# Reshaping a minibinder against a rotifer ADP-ribosyltransferase

The target is an NAD(P)(+)–arginine ADP-ribosyltransferase from Rotaria sp. Silwood1, possibly just one domain of it: MLRFTNVDHEPTRLPPVYGYRTHPLLPLRQALDPILSQIEQLDEFIKIAKTECHFPSEHGLSHEESASIYLYTMDWGEKSLYRVLNAVLREKDRSVLVPWHGYLKLFDTALKKLPSLQINLWRGINSDISKNYKENDVLTWWCFSSCSSAVKVVKQFLGSVSTVFMIEAKNGKAISAYSNLPEENEVILPLGTRLCVVCDALDHASLNIVHLRELTDENDQELTSSFANMGVITPAKPSVGK

The starting binder has 69 residues: MTVKELFRKIFEALENGDEEEADKLFVDEIFEILEDGDADIKQLKVLVAFYKSYEDGPDVEELEKILNA

A model of the two together, with the target as the first chain:
């Protein structure tokens, strides 16, 4: 199972993930020390990542930061770091993330040093969840979202009924230069990426396409207007009449 | 034909392995949809981006410029 399809079945409102932001920046092995017992042979995979990662970095990543990306992209089966981490990120009880704060800090710091890409990205899910996405809906993804610029890369891992997201990204982080699998051309959307549904989905019995657009600080006025139109914030005023 | 109807026909042709039929549908119908004036432009952009990315289909560069203007 690739990272491109390892996401929640349904859009849920997961609580934010902020607690790692104040964690000290540690070397990779120390950052992962609290979870070593959860992943068999993790210390050996850390050694491989530190040996094989791309360093020196053209983007100013430290050796440990580069290794943190390399390790994220390694696959050694069901207990691969990215599989375990993304499963924990889907838990509503955010206290289960506390042992991961050191790694999240290191990995997020590494991603922030990479250039932000403005491109169309594709991501897929092996179920029909398109009905959960209505035009002008706003959502935030609290998992690391692995995307591809080529829909055929995503499609090859989709089943008989699937949803594909076309995402107009503004802060995509291309990680192929630091990846164990550079040919995947992986682009990650960071934790807390805000998105808006642009239009009604294109649909077929076996494939549905949902169009999302990344929201940034420049787009906050559009978001505020959308909330006002829904009447969520102002109980002192009647609903919008006309 | 609506954009959704065109998408369904194109995707059905692609599922059947009929790339030639998919290309024909795309080429024959896309500009007629644009000329109708009733087209859902947001959905048309999605269809064009999907087709371009899915099959390395016809060169759609000029069409994309029109849609993004």
């Amino acid at each position: 199972m690739l990272r491109f399809t390892n996401v929640d079945h349904e859009p849920t409102r997961l609580p934010p993930v902020y607690g790692y932001r104040t964690h000290p920046l540690l070397p990779l092995r120390q950052a992962l020390d609290p979870i070593l017992s959860q992943i068999e042979q993790l210390d050996e995979f850390i050694k491989i990542a530190k040996t094989e990662c791309h360093f020196p970095s053209e983007h100013g990543l430290s050796h440990e930061e580069s290794a943190s990306i390399y390790l994220y992209t390694m696959d050694w089966g069901e207990k691969s770091l990215y599989r375990v981490l993304n499963a924990v990120l889907r838990e509503k009880d955010r206290s289960v993330l506390v042992p991961w704060h050191g790694y999240l800090k290191l990995f997020d710091t590494a991603l922030k040093k990479l250039p932000s890409l403005q491109i169309n990205l594709w991501r897929g899910i092996n179920s029909d969840i398109s009905k959960n996405y209505k035009e002008n809906d706003v959502l935030t993804w609290w998992c690391f979202s692995s995307c591809s610029s080529a829909v055929k890369v995503v499609k090859q891992f989709l089943g008989s009924v699937s949803t594909v997201f076309m995402i107009e990204a503004k802060n995509g982080k291309a990680i192929s230069a630091y990846s164990n699998l550079p040919e995947e051309n992986e682009v990650i959307l960071p934790l807390g990426t805000r998105l808006c549904v642009v239009c009604d989905a294109l649909d077929h019995a076996s494939l549905n396409i949902v169009h999302l657009r990344e929201l940034t600080d420049e787009n906050d006025q559009e978001l505020t207007s959308s909330f006002a139109n829904m009447g969520v914030i102002t109980p002192a005023k009647p609903s919008v009449g006309k | 034909m609506t954009v959704k109807e065109l998408f369904r026909k194109i995707f059905e042709a692609l599922e059947n392995g009929d790339e030639e039929e998919a290309d024909k549908l795309f080429v024959d119908e896309i500009f007629e949809i644009l000329e109708d004036g009733d087209a859902d432009i947001k959905q048309l952009k999605v269809l064009v981006a999907f087709y371009k990315s899915y099959e390395d289909g016809p060169d759609v560069e000029e069409l994309e410029k029109i849609l993004n203007a």

The site combines a mostly hydrophobic strand surface (W122, M166, L207, I209, H211) with a loop running from V198 to S206, which carries the acidic D200 and D203. Nearby are E135 and a helix bearing V151, K152 and K155. The binder meets it mainly with helices 1 and 3.

All structures and binding effects here are model predictions, and experiments could disagree. Each mutant is compared with the parent sequence, meaning the best design so far.

## K4Q

What does glutamine do at binder position 4? The original lysine, in helix 1, only grazes the target's A201, L202 and D203.

Predicted binding is stronger, and K4Q joins the parent sequence. Q4 hydrogen bonds to the backbone of A201 and D203 and rests against L202. An amide can both donate and accept hydrogen bonds, which probably suits this exposed backbone.

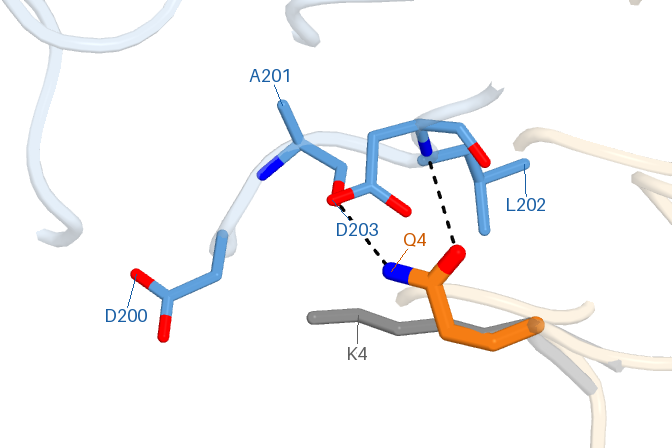
K4Q beside target residues D200 to D203, with the old side chain gray, the new one orange and the target blue. Dashes in these pictures mark polar contacts in a single prediction; the text counts only contacts that most of the models share.

## K42M

How does methionine compare with the binder's K42? This helix 3 lysine forms a salt bridge with the target's E135 and touches C199.

The mutant underperforms in silico and is dropped. M42 lies against V198 and C199, but that nonpolar contact apparently cannot repay the lost charge pair.

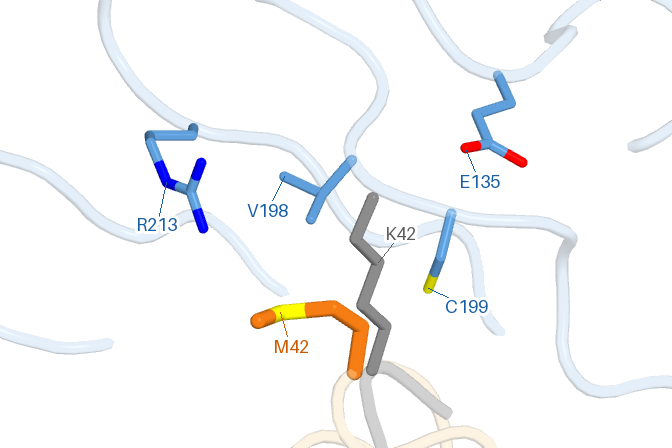
K42M with the target's E135, V198, C199 and R213.

## R8Y

Can tyrosine stand in for R8? The binder's arginine pairs with the charge of the target's D203, hydrogen bonds to its backbone and leans on H204.

The replacement is predicted to be neutral, so R8 stays. Y8 keeps only the H204 contact, and the binder's S53 also loses hydrogen bonds. The contacts do not explain why these losses cost so little.

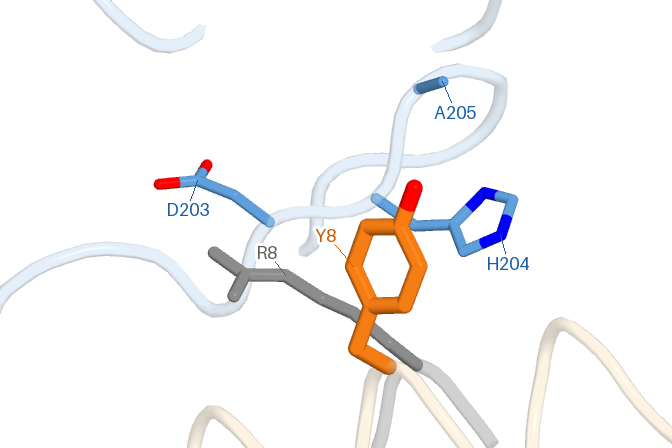
R8Y with the target's D203, H204 and A205.

## F11L

What happens when the binder's F11, which sits against the target's H204 and L207, becomes leucine?

Predicted binding is about the same, and the parent sequence stands. L11 reaches the same partners, suggesting that an aromatic ring is optional here.

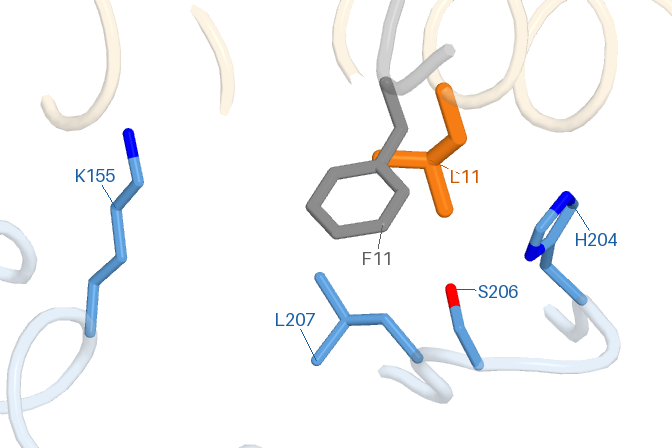
F11L with the target's K155, H204, S206 and L207.

## E12Y, E15Q, K42Y and Q43H

How do these four replacements fare together? In helix 1, E12 touches the target's H204 and E15 hydrogen bonds to S206. In helix 3, K42 pairs with E135, while Q43 hydrogen bonds to the D200 backbone and touches L202.

By the model, this mutant is far less likely to bind, and it is discarded. No reliable complex emerges. Losing the E135 salt bridge may contribute, as with K42M, but no single replacement can be blamed.

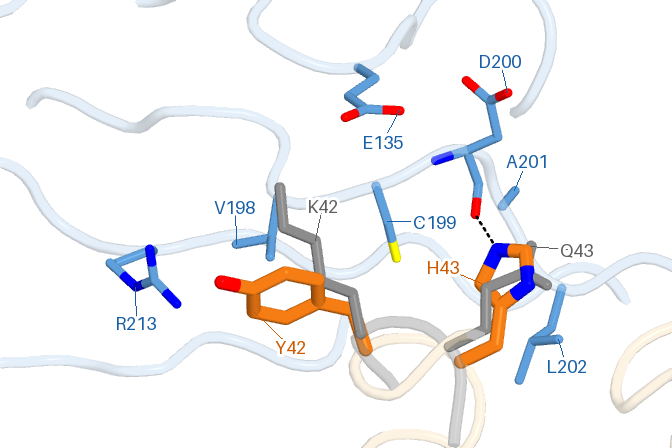
Q43H and K42Y near the target's E135, V198 to L202, and R213.

## Q43E

What if only the binder's Q43 changes, to glutamate? Its amide bonds to the target's D200 backbone, beside L202.

Predicted binding is much weaker, so Q43 remains. E43 still touches L202 but loses the hydrogen bond, and the binder's Q4 loses its hold on the loop too. Glutamate has the shape of glutamine without its hydrogen bond donor, and it probably also brings unwelcome negative charge to an acidic loop.

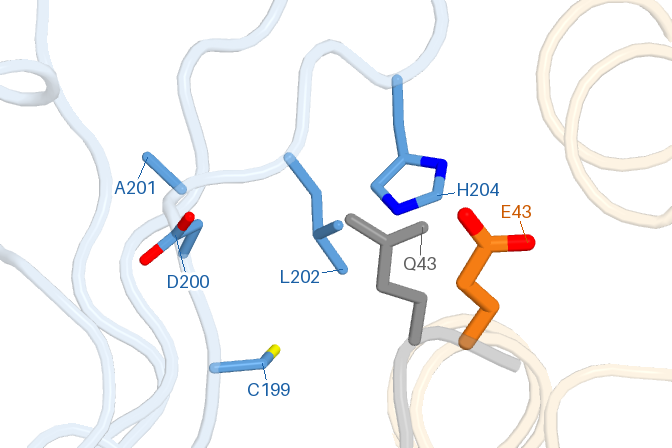
Q43E with the target's C199 to L202 and H204.

## Q4L

How does leucine behave in place of the binder's Q4, which bonds to the target's A201 and D203 backbone and touches L202?

This replacement is predicted to be deleterious and is not kept. L4 retains the L202 contact without the hydrogen bonds, and the binder's Q43 loses its bond to D200. Together with Q43E, this suggests that the two glutamines support each other on the loop.

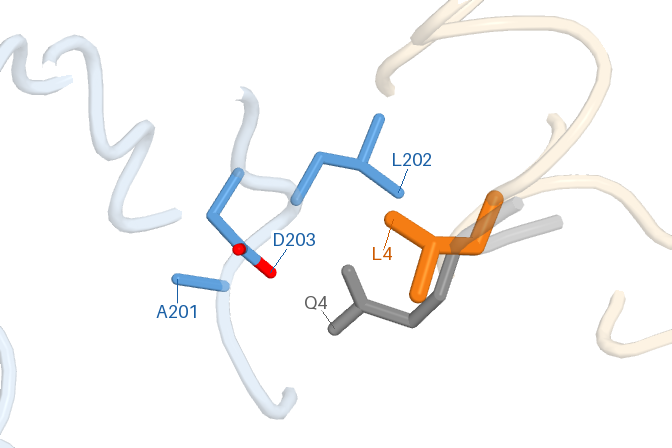
Q4L with the target's A201, L202 and D203.

## F7R, E12L, K42R and A49S

What comes of these replacements across helices 1 and 3? The binder's F7 nestles against the target's L202, D203 and I209. E12 touches H204, K42 pairs with E135, and A49 meets M166.

The mutant badly underperforms in silico and is set aside. The model cannot place it with confidence. Putting arginine's charge against L202 and I209 is a plausible cause, though it is not tested alone.

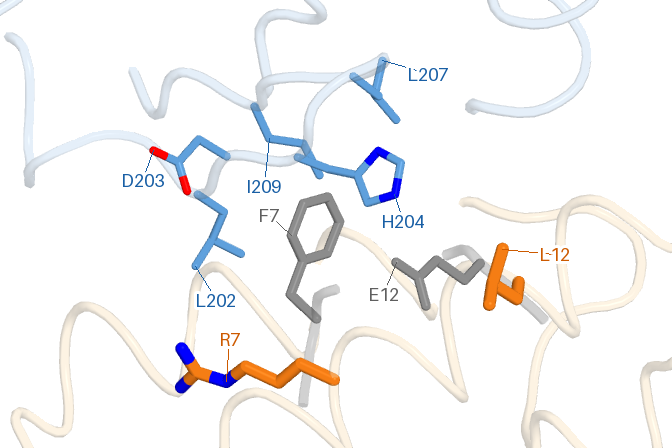
F7R and E12L overlaid on the parent pose, near the target's L202, D203, H204, L207 and I209.

## Q4T, E15H, E19Q and A49P

What is the effect of this combination? The binder's Q4 bonds to the target's loop backbone and E15 to S206. E19, in helix 2, forms a salt bridge with K152, and A49 touches M166.

Predicted binding is far weaker, leaving the parent sequence unchanged. There is no dependable pose to inspect. Proline may distort helix 3, but the altered polar contacts could matter too.

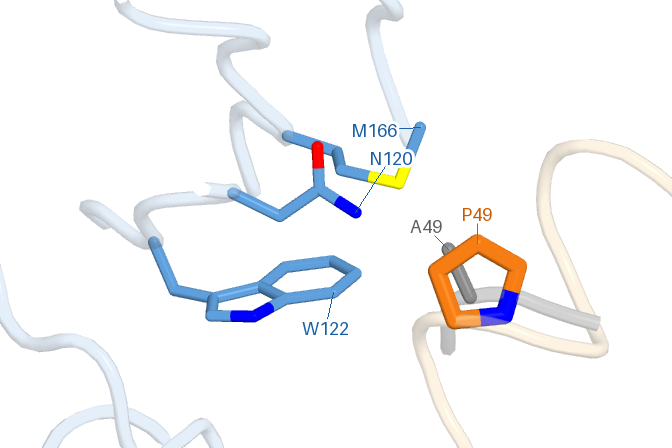
A49P with the target's N120, W122 and M166.

## F11Q, D38G, S53Q and Y54M

How does the binder respond to this set? F11 touches the target's H204 and L207, while D38, in a loop, has no lasting partner. S53, in helix 3, hydrogen bonds to W122 and the backbone of S149 and V151. Y54, just beyond it, lies against K152 and K155.

The combination is predicted to be strongly deleterious and is rejected. The binder's placement is uncertain, so contacts cannot identify the cause.

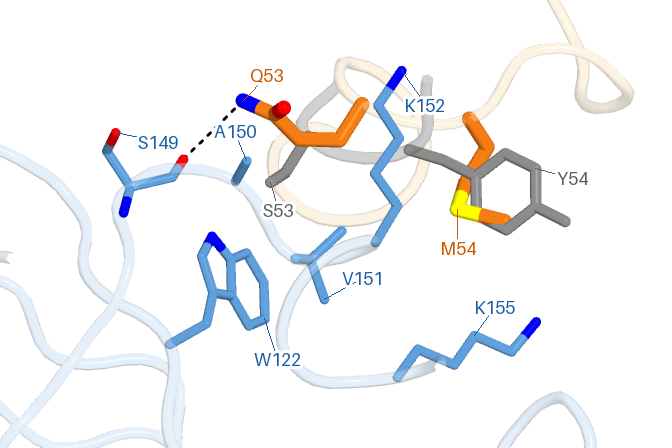
S53Q and Y54M near the target's W122, S149 to K152, and K155.

## E12D, K42D, S53Q and E55L

What about these four? The binder's E12 touches the target's H204, K42 pairs with E135, S53 bonds around W122 and V151, and the loop residue E55 forms a salt bridge with K152.

The model rates this mutant much less likely to bind, and it goes no further. No convincing pose appears. K42D would set one acid opposite another at E135, a likely liability, although its effect is not isolated.

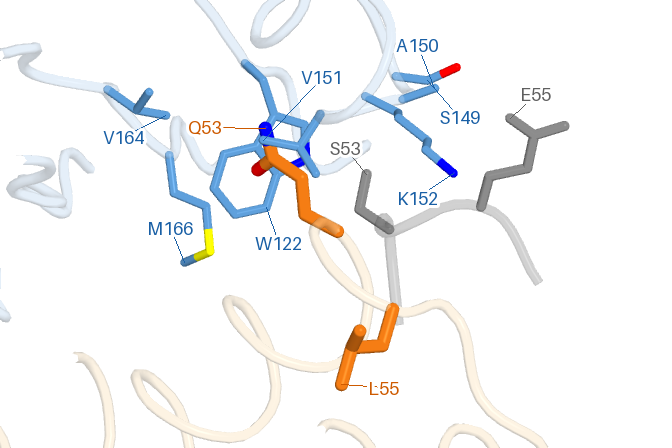
S53Q and E55L overlaid on the parent pose, near the target's W122, S149 to K152, V164 and M166.

## F7Y and V46L

What do two slightly larger side chains do in the middle of the interface? The binder's F7 touches the target's L202, D203 and I209, and V46, in helix 3, touches M166, L202, I209 and H211.

The mutant outperforms the parent sequence in silico, and both replacements carry forward. Y7 keeps the ring's contacts, reaches H204 and hydrogen bonds to the L207 backbone. L46 has the same partners as valine and may fill the space better. Either or both could account for the gain.

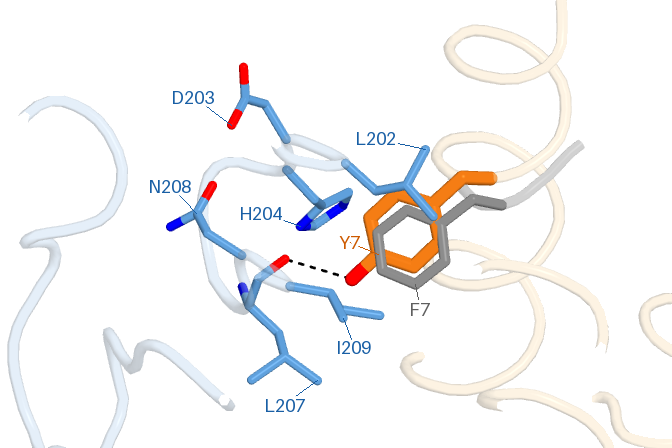
F7Y with the target's L202 to H204 and L207 to I209.

## L46W and Y54E

How do tryptophan and glutamate fare at these binder positions? L46 sits among the target's M166, L202, I209 and H211, and Y54 now rests on V151 and K155.

Predicted binding is far weaker, so neither is adopted. The model finds no trustworthy arrangement. Tryptophan may be too bulky for a space that accepts valine and leucine, but Y54E could share the blame.

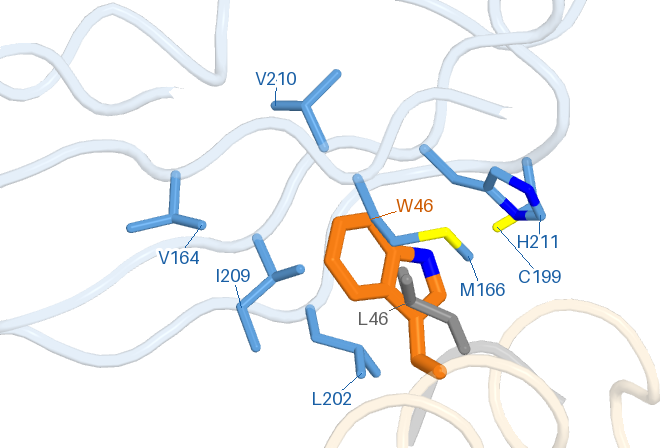
L46W overlaid on the parent pose, near the target's V164, M166, C199, L202 and I209 to H211.

## E55Y

What does tyrosine do at the binder's E55, which has no steady target contact in the current parent sequence?

The replacement is predicted to be neutral, and E55 stays. Y55 merely brushes the target's L207, probably too lightly to matter.

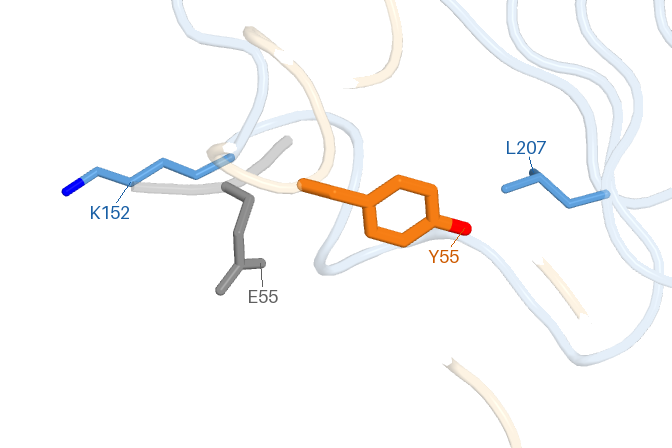
E55Y with the target's K152 and L207.

## F11Q, E12D, S53Q and Y54M

What happens when these replacements are combined in the current parent sequence? F11 touches the target's H204 and L207, and E12 grazes H204. S53 bonds to W122 and touches V151, while Y54 rests on V151 and K155.

Predicted binding is stronger, and all four are kept. Q11 still touches H204, and D12 now hydrogen bonds to it. Q53 lies against W122 and V151 and bonds to the V151 backbone, while M54 meets K155. The new hydrogen bonds may help, but credit cannot be divided.

Each of these replacements appeared earlier in a mutant that fared far worse. The accompanying D38G or K42D and E55L may have been responsible, or Y7 and L46 may have changed what the binder tolerates. A poor combination need not rule out its parts.

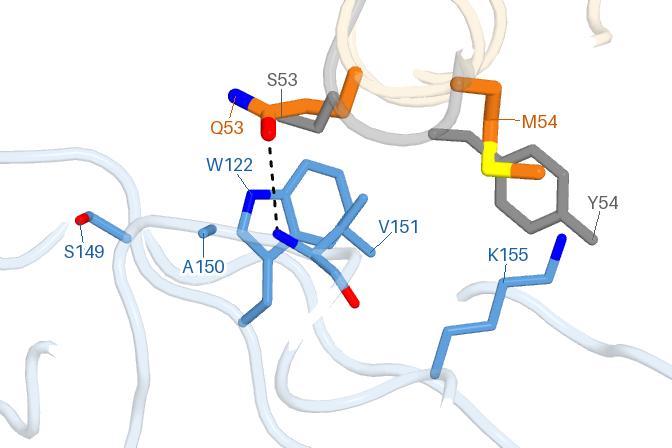
S53Q and Y54M near the target's W122, S149 to V151, and K155.

## What this target wants

The best design carries K4Q, F7Y, F11Q, E12D, V46L, S53Q and Y54M, and it far outperforms the start in silico, with a confidently modelled interface: MTVQELYRKIQDALENGDEEEADKLFVDEIFEILEDGDADIKQLKLLVAFYKQMEDGPDVEELEKILNA

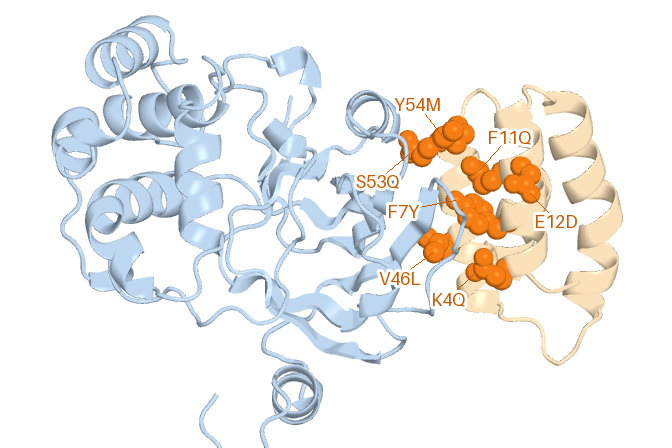
The final complex, with the target pale blue, the binder pale orange and side chains that differ from the start as orange spheres.

The predictions favor a hydrophobic center, with binder Y7, L46 and F50 covering the target's L202, I209 and neighboring strand residues, and a small A49 against M166. F50 is never varied, so its role rests on contacts alone.

The clearest preferences lie around that center: glutamines at binder positions 4 and 43 to bond with the target's loop backbone, and lysine at 42 to pair with E135. At the edges, Q11 and D12 near H204, Q53 near W122 and V151, and M54 near K155 are favored as a group. Positions 8, 11 and 55 appear more forgiving.

The model argues against an acid at 43, leucine at 4 and giving up the positive charge at 42. On evidence from combined replacements only, it also cautions against arginine at 7, tryptophan at 46 and proline at 49.